Biochemist: The target is a nucleotidyltransferase substrate-binding family protein from Megasphaera.

Target sequence: MGMSFEAFNASLTVLAQGADEDLNNLYIRNGIIRLFCKQFDAACDLFRSMLRQDGDALTVMGTAKEVIMAAYDSYSFVEEDVWLAMLEDRAGRNRQEPDSAVVWRIFSVYVPALQLLAVEATKKMYD

Starting nanobody, numbered sequentially along the chain: EVQLVESGGGLVQAGGSLRLSCVASGISISTPGLAWYRQPPGNERDWVATIFLDKTDYADSVKGRFTVSRDNAKNTLYLQMNSLEPEDTATYYCWDRRYDIWGQGTLVTVSS

Folding the sequences together gives this model.
């Protein structure tokens, strides 16, 4: 939990600060999407640590989707549709949308959900 | 089969209003991301509005005039278009992000 949580918080701070950049710049948009992908991976690792601490040893080696589903089952703050949508954007499968649409989702939906995870993970550390 | 069908297009005077519908079949409209696009005659397809979960976003050219909404019970996405301008003349398409599918479109013509 400690190193996963510290890494998660550090990178989340950097990602969230991206909202203050010039989002019309294509290099900025690409950088934000890369930071989001890394942040999503860090979030999955944080969920693995939390689930392991709570006694769920089977999910530790699971796929990102399996980890999300286990987190949804275990933690009431996890909204399934939000986290599955993050996974879809992490996978980069939709080419019909401009990068600006992905960046809009990152700041309007995903960063708030990631920040909620940070808050809830902090609570677990002091329990 | 997964399908999207738009309706509600037609001829309207400038300043008028229309409501477009996009009915989904084979999938639930409760998917996290749905959008309206439009293609003016002889031009590229332009993004108009998005509904993603409970959040909405609009192209600058339609902000304040258009409203996107979703009725899960009717499996239908809506686009309420007010204060229509001749520049809004286009074929309007709905698009589902998850399945990457388009409807066949509905033509809106705004006369001056």

Structural biologist: Every structure and outcome here is a computational prediction, not a measurement.

Biochemist: Which way do the binder replacements F52I and D100E together shift affinity?

Structural biologist: Sharply downward, the prediction says, with no reliable binding pose. In the template, our best design so far, CDR2's F52 rests against the target's helical residues A85, W104, R105, V109 and Y110, while CDR3's D100 touches the target's loop residue Q96. Isoleucine may cover that largely nonpolar patch poorly, and glutamate lengthens the acid, but their effects can't be separated.

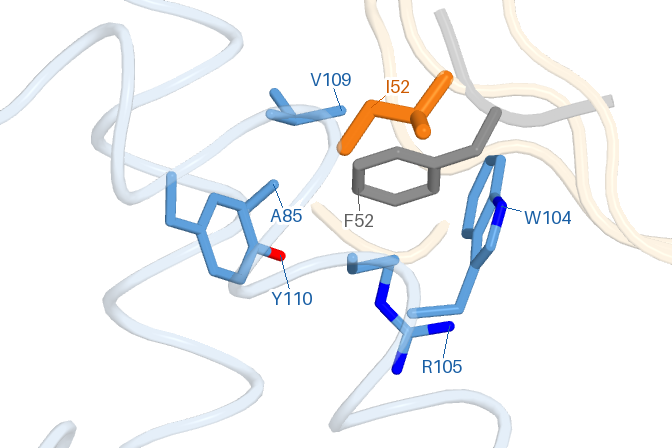
F52I beside target A85, W104, R105, V109 and Y110, with the old side chain gray, the new one orange and the target blue. The close-ups each come from a single predicted structure, whose polar contacts are dashed; the text counts only contacts that most of the models share.

Biochemist: Compared with the template, does the R97F mutant bind better?

Structural biologist: No, predicted binding declines. CDR3's R97 forms salt bridges with the target's E88 and D89 and a hydrogen bond to its A85 backbone, though it lies near the like-charged R105. Phenylalanine touches all those residues but makes none of the polar bonds. The binder also loses R98's salt bridge to E88, and its W95 and D100 leave Q96. The ring apparently doesn't repay those losses.

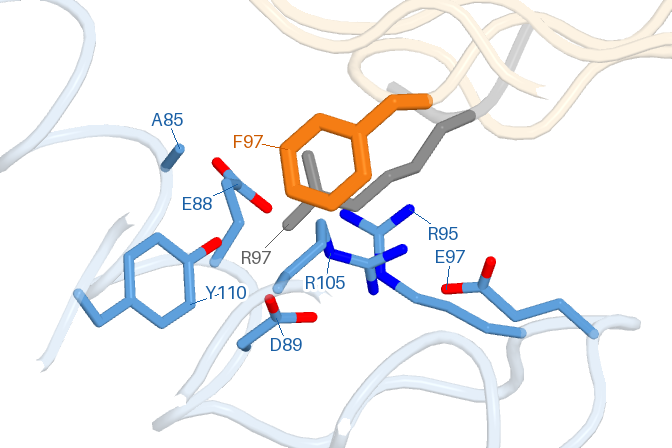
R97F with target A85, E88, D89 and R105.

Biochemist: Would you expect F52I with R97I to help the binder engage?

Structural biologist: No, it should hinder engagement severely, and no convincing complex emerges. The binder gives up both its ring at 52 and its arginine's bonds to the target's acids. Either loss could be responsible.

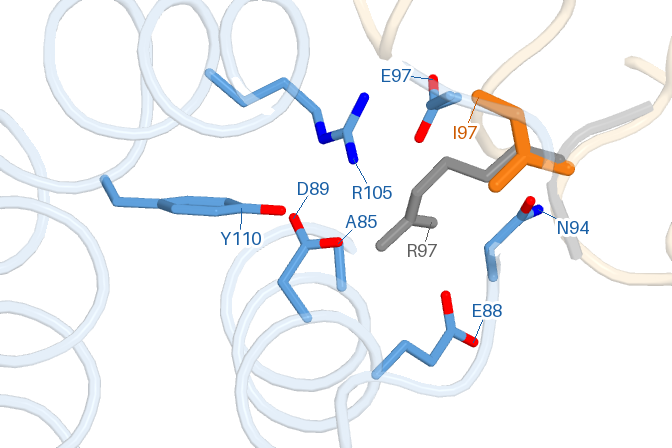
R97I laid onto the template's pose, near target A85, E88, D89 and R105.

Biochemist: What's the verdict on F52Y?

Structural biologist: Very unfavourable in the prediction, with no dependable pose. Tyrosine keeps the ring and adds only a hydroxyl. I infer that the site around the target's W104, V109 and Y110 fits phenylalanine closely, leaving no room or partner for a polar tip.

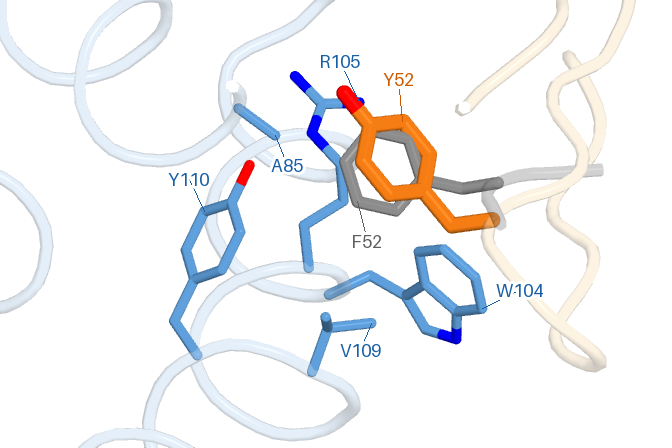
F52Y with target A85, W104, R105, V109 and Y110.

Biochemist: Predict the direction of affinity with D100P.

Structural biologist: Downward, and likely by a lot, since the binder finds no trustworthy placement. D100 lies against the target's Q96. Proline removes the charge and the backbone NH and restricts the chain, which could distort CDR3.

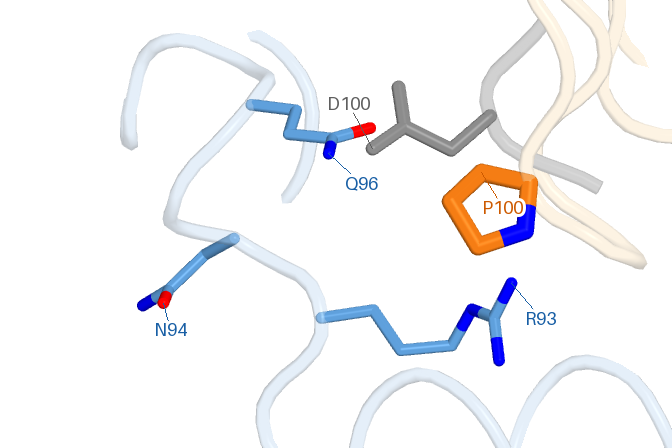
D100P near target R93, N94 and Q96.

Biochemist: Does D100H improve on the template?

Structural biologist: No, computed binding falls steeply, again without a credible pose. Histidine lacks proline's backbone restrictions, so aspartate's small size or charge may matter beside the target's arginine-bearing loop. Its contact with Q96 alone doesn't explain so large an effect.

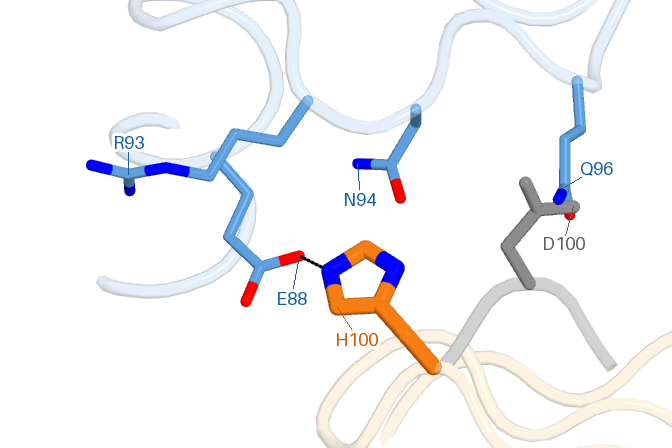
D100H near target E88, R93, N94 and Q96.

Biochemist: Should F52I with R97K help engagement?

Structural biologist: No, it is expected to hurt badly, and the docking becomes uncertain. Lysine keeps a positive charge for the target's E88 and D89, though it lacks arginine's broad hydrogen-bonding head. With F52 also gone, we can't judge lysine itself.

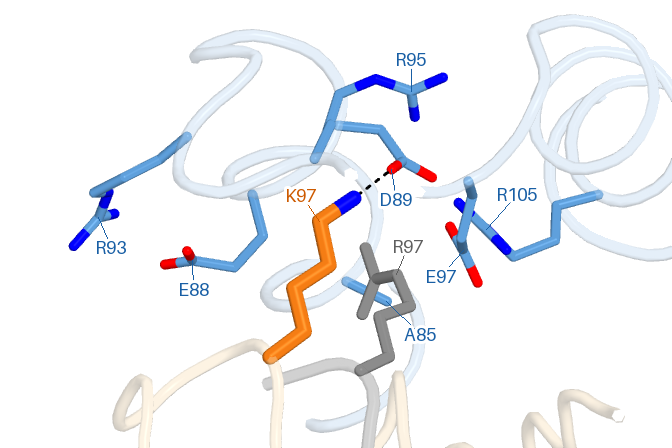
R97K with target A85, E88, D89 and R105.

Biochemist: And the verdict on F52I with R97S?

Structural biologist: Strongly unfavourable, with much weaker predicted binding and no settled pose. Serine is uncharged and too short to stand in for arginine against the target's acids. F52I is a common suspect across several mutants, but it never appears alone.

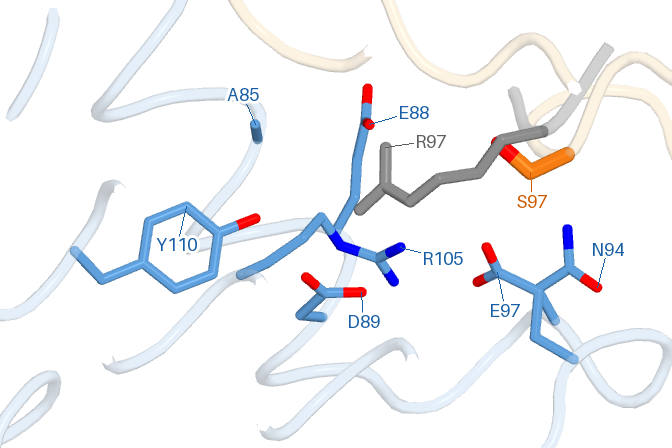
R97S laid onto the template's pose, near target A85, E88, D89 and R105.

Biochemist: Where does affinity go with K55L and W95T?

Structural biologist: Far down in the prediction, which gives no reliable complex. CDR2's K55 leans on the target's W104, and CDR3's W95 covers the target's Q96 and E97. Leucine removes a charge and threonine a broad ring, so either part of the interface could be suffering.

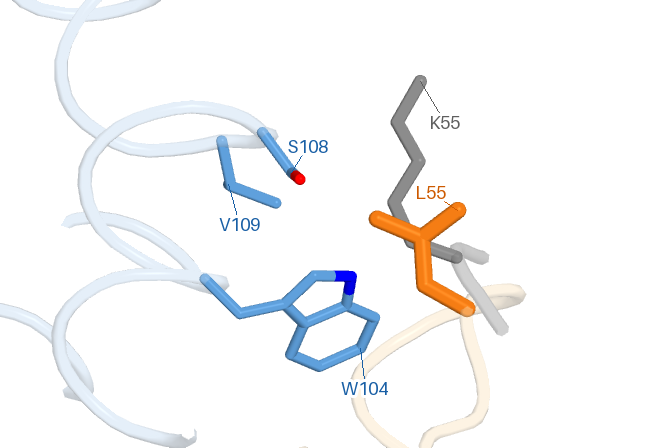
K55L with target W104, S108 and V109.

Biochemist: Is W95Q with D100L an improvement on the template?

Structural biologist: No, modelled binding is much poorer, and no pose is convincing. Both original residues touch the target's Q96. Swapping a ring for a flexible amide and an acid for a hydrocarbon may undo the hold on that loop, though neither replacement is isolated.

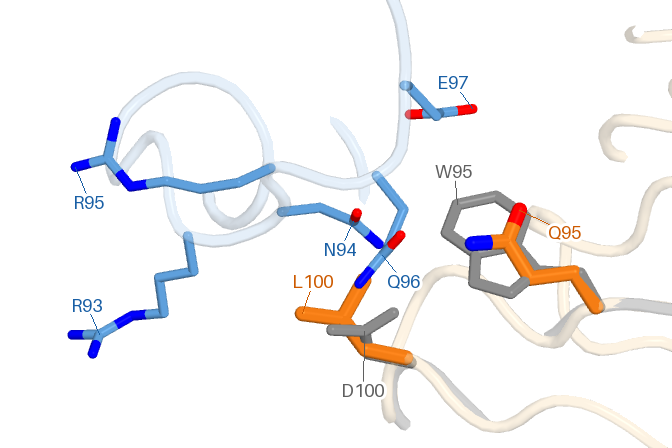
W95Q and D100L laid onto the template's pose, beside target residues R93 through E97.

Biochemist: Would you expect R97G to help?

Structural biologist: No, it should weaken engagement greatly, leaving no well-defined complex. Glycine offers neither polar bonds nor packing against the target's A85, E88 and R105, and may loosen CDR3. Phenylalanine costs less, which suggests bulk is useful here.

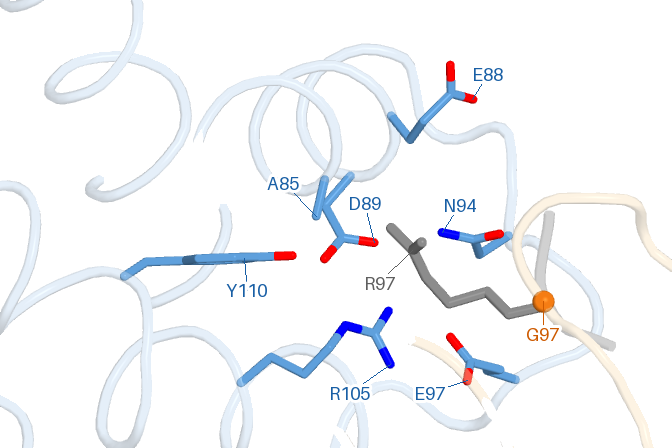
R97G with target A85, E88, D89 and R105.

Biochemist: How do you judge R97N with D100E?

Structural biologist: Very unfavourable as computed, with no secure placement. Asparagine is shorter than arginine and can't form salt bridges with the target's acids. Glutamate preserves the charge at 100, but its own effect is hidden in the pair.

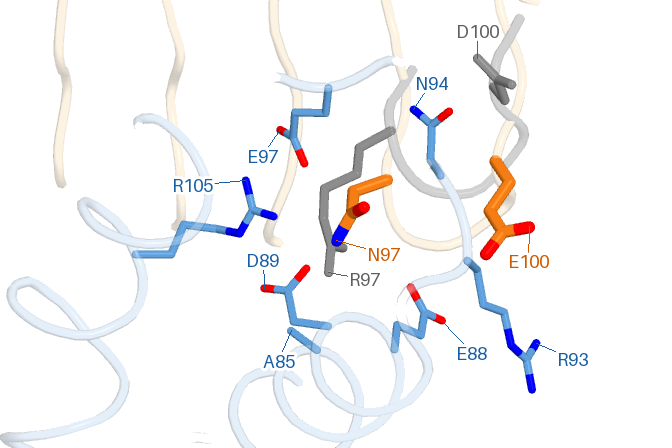
R97N and D100E with target A85, E88, D89, R93, N94 and R105.

Biochemist: Which way does L53F move affinity?

Structural biologist: Upward; affinity likely rises. In CDR2, L53 reaches only the target's V82, whereas phenylalanine also contacts D81, A85 and V109. The larger ring seems to fill out this mostly nonpolar helical surface, outweighing the loss of the binder's D100 contact with Q96. This mutant becomes the template.

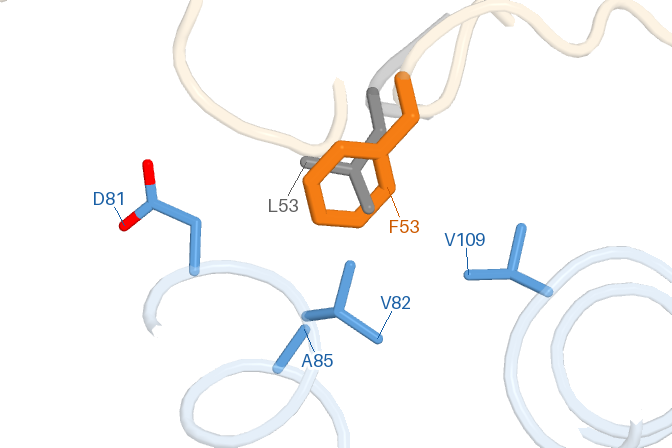
L53F with target D81, V82, A85 and V109.

Biochemist: Against that template, does F53Y bind better?

Structural biologist: No, predicted binding drops sharply. Tyrosine holds on to the target's V82 but loses D81, A85 and V109. The binder's P32 now touches D81, and its W47 touches the target's P98, without making up the difference. The hydroxyl probably keeps the ring from seating, so F53 stays.

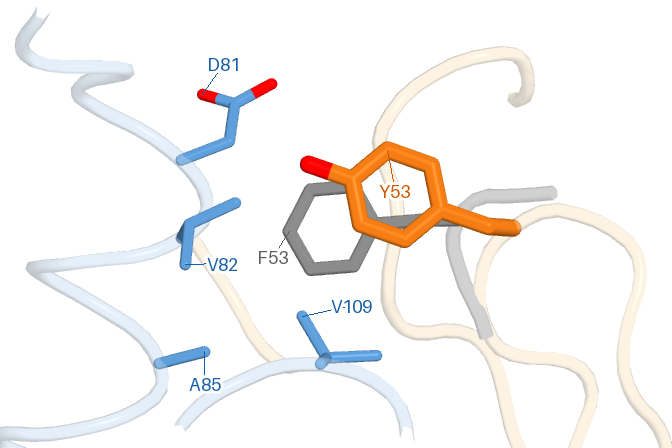
F53Y with target D81, V82, A85 and V109.

Biochemist: Should W95S help the binder engage?

Structural biologist: No, it should hinder engagement. In this template W95 lies against the target's N94, Q96 and E97, while serine makes no lasting contact, and the pose shifts. The binder's T50 and K55 gain contacts with W104 and S108, but its R97 trades its bonds to A85, E88 and D89 for one to the Q96 backbone. The tryptophan appears to help position the binder.

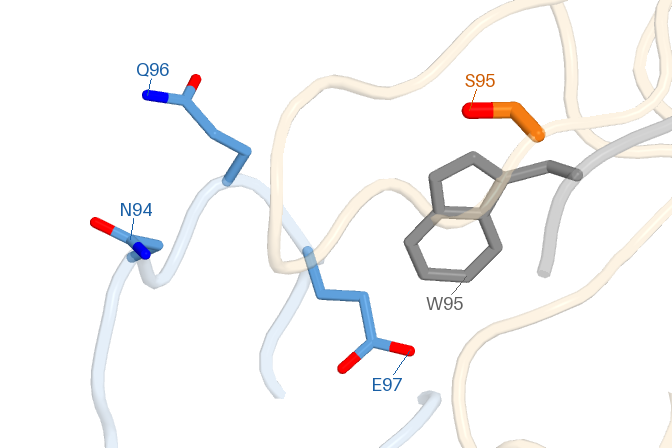
W95S with target N94, Q96 and E97.

Biochemist: What's the verdict on L34N with R97W?

Structural biologist: Favourable: predicted binding improves, and both replacements enter the template. Position 34, in CDR1, has no stable target contact before or after. W97 gives up arginine's salt bridges and its bond to A85, but packs against the target's A85, E88, R95 and R105, and a backbone hydrogen bond to R95 replaces one to N94. The binder's T50, K55 and W95 gain contacts with the target's W104, V109 and R95 respectively, while F52 loses A85.

Biochemist: How does that square with R97F?

Structural biologist: Both rings remove the charge repulsion with the target's R105, so that alone can't explain it. The larger indole may span helix and loop better. But L34N could act indirectly, and the templates differ, so the credit belongs to the pair.

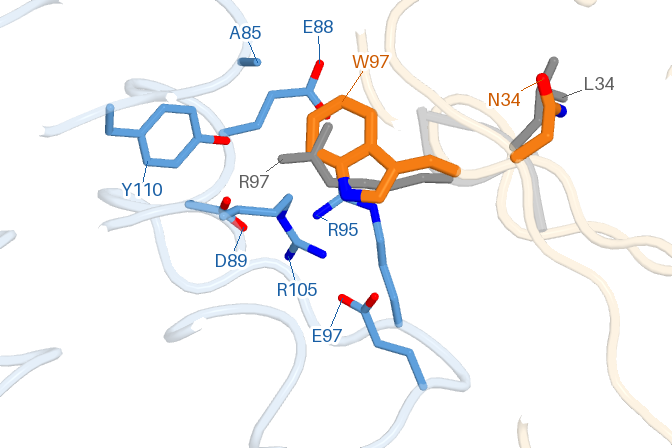
R97W and L34N, with target A85, E88, D89, R95 and R105.

Biochemist: Predict the direction for D57L.

Structural biologist: Steeply downward in predicted affinity. CDR2's D57 touches the target's W104, and so does leucine. Yet the binder's T50 loses W104, its W97 loses the backbone bond to the target's R95, and its D100 loses contact with that arginine. A new hydrogen bond from framework Y37 to the Q96 backbone doesn't compensate. Aspartate may help maintain the binding geometry, though the local contact doesn't show how.

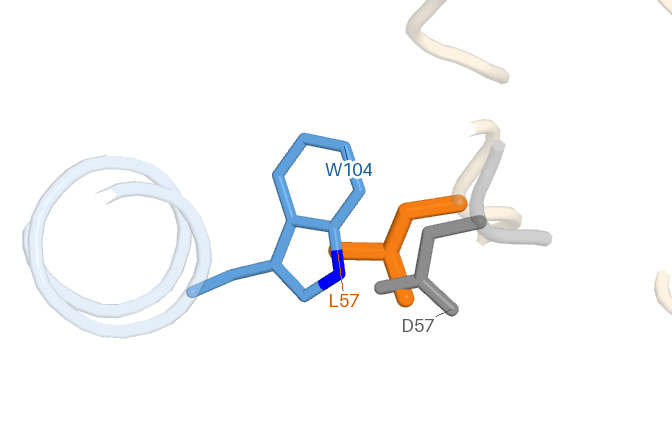
D57L with target W104.

Biochemist: Which design is best overall?

Structural biologist: The one carrying L34N, L53F and R97W. Its predicted binding is far better than the starting design's, with moderate confidence in the interface.

Final sequence: EVQLVESGGGLVQAGGSLRLSCVASGISISTPGNAWYRQPPGNERDWVATIFFDKTDYADSVKGRFTVSRDNAKNTLYLQMNSLEPEDTATYYCWDWRYDIWGQGTLVTVSS

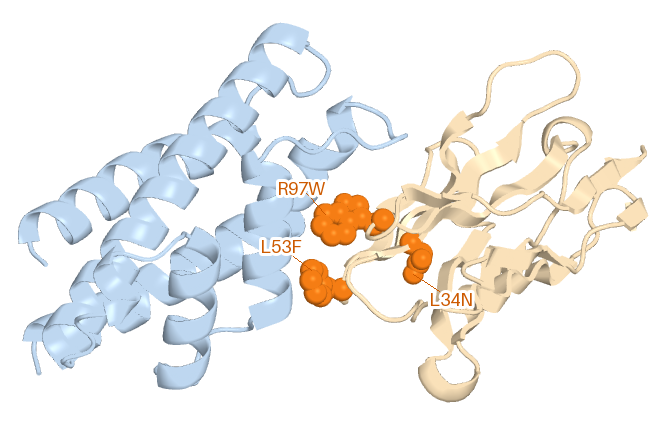
The final complex, with the target pale blue, the binder pale orange and side chains that differ from the start as orange spheres.

Biochemist: So what does this target want from a binder?

Structural biologist: The predictions favor aromatic packing on its helices and a close hold on the loop between them. In CDR2, they favor phenylalanine at 52, against the target's W104, R105, V109 and Y110, and at 53, against D81, V82, A85 and V109. The binder's T50, K55 and D57 gather around W104.

In CDR3, they favor tryptophan at 95, against the target's R95 and E97, and a large residue at 97, best as tryptophan accompanied by N34. That combination does without arginine's salt bridges. The binder's D100 and framework W102 hydrogen-bond to the target's Q96, its R98 makes a backbone bond to R93, and its Y37 rests on P98.

The predictions argue against tyrosine at 52 or 53, serine at 95, glycine or phenylalanine at 97, proline or histidine at 100, and leucine at 57. Even beside a tryptophan on the target, a more hydrophobic side chain isn't automatically favored.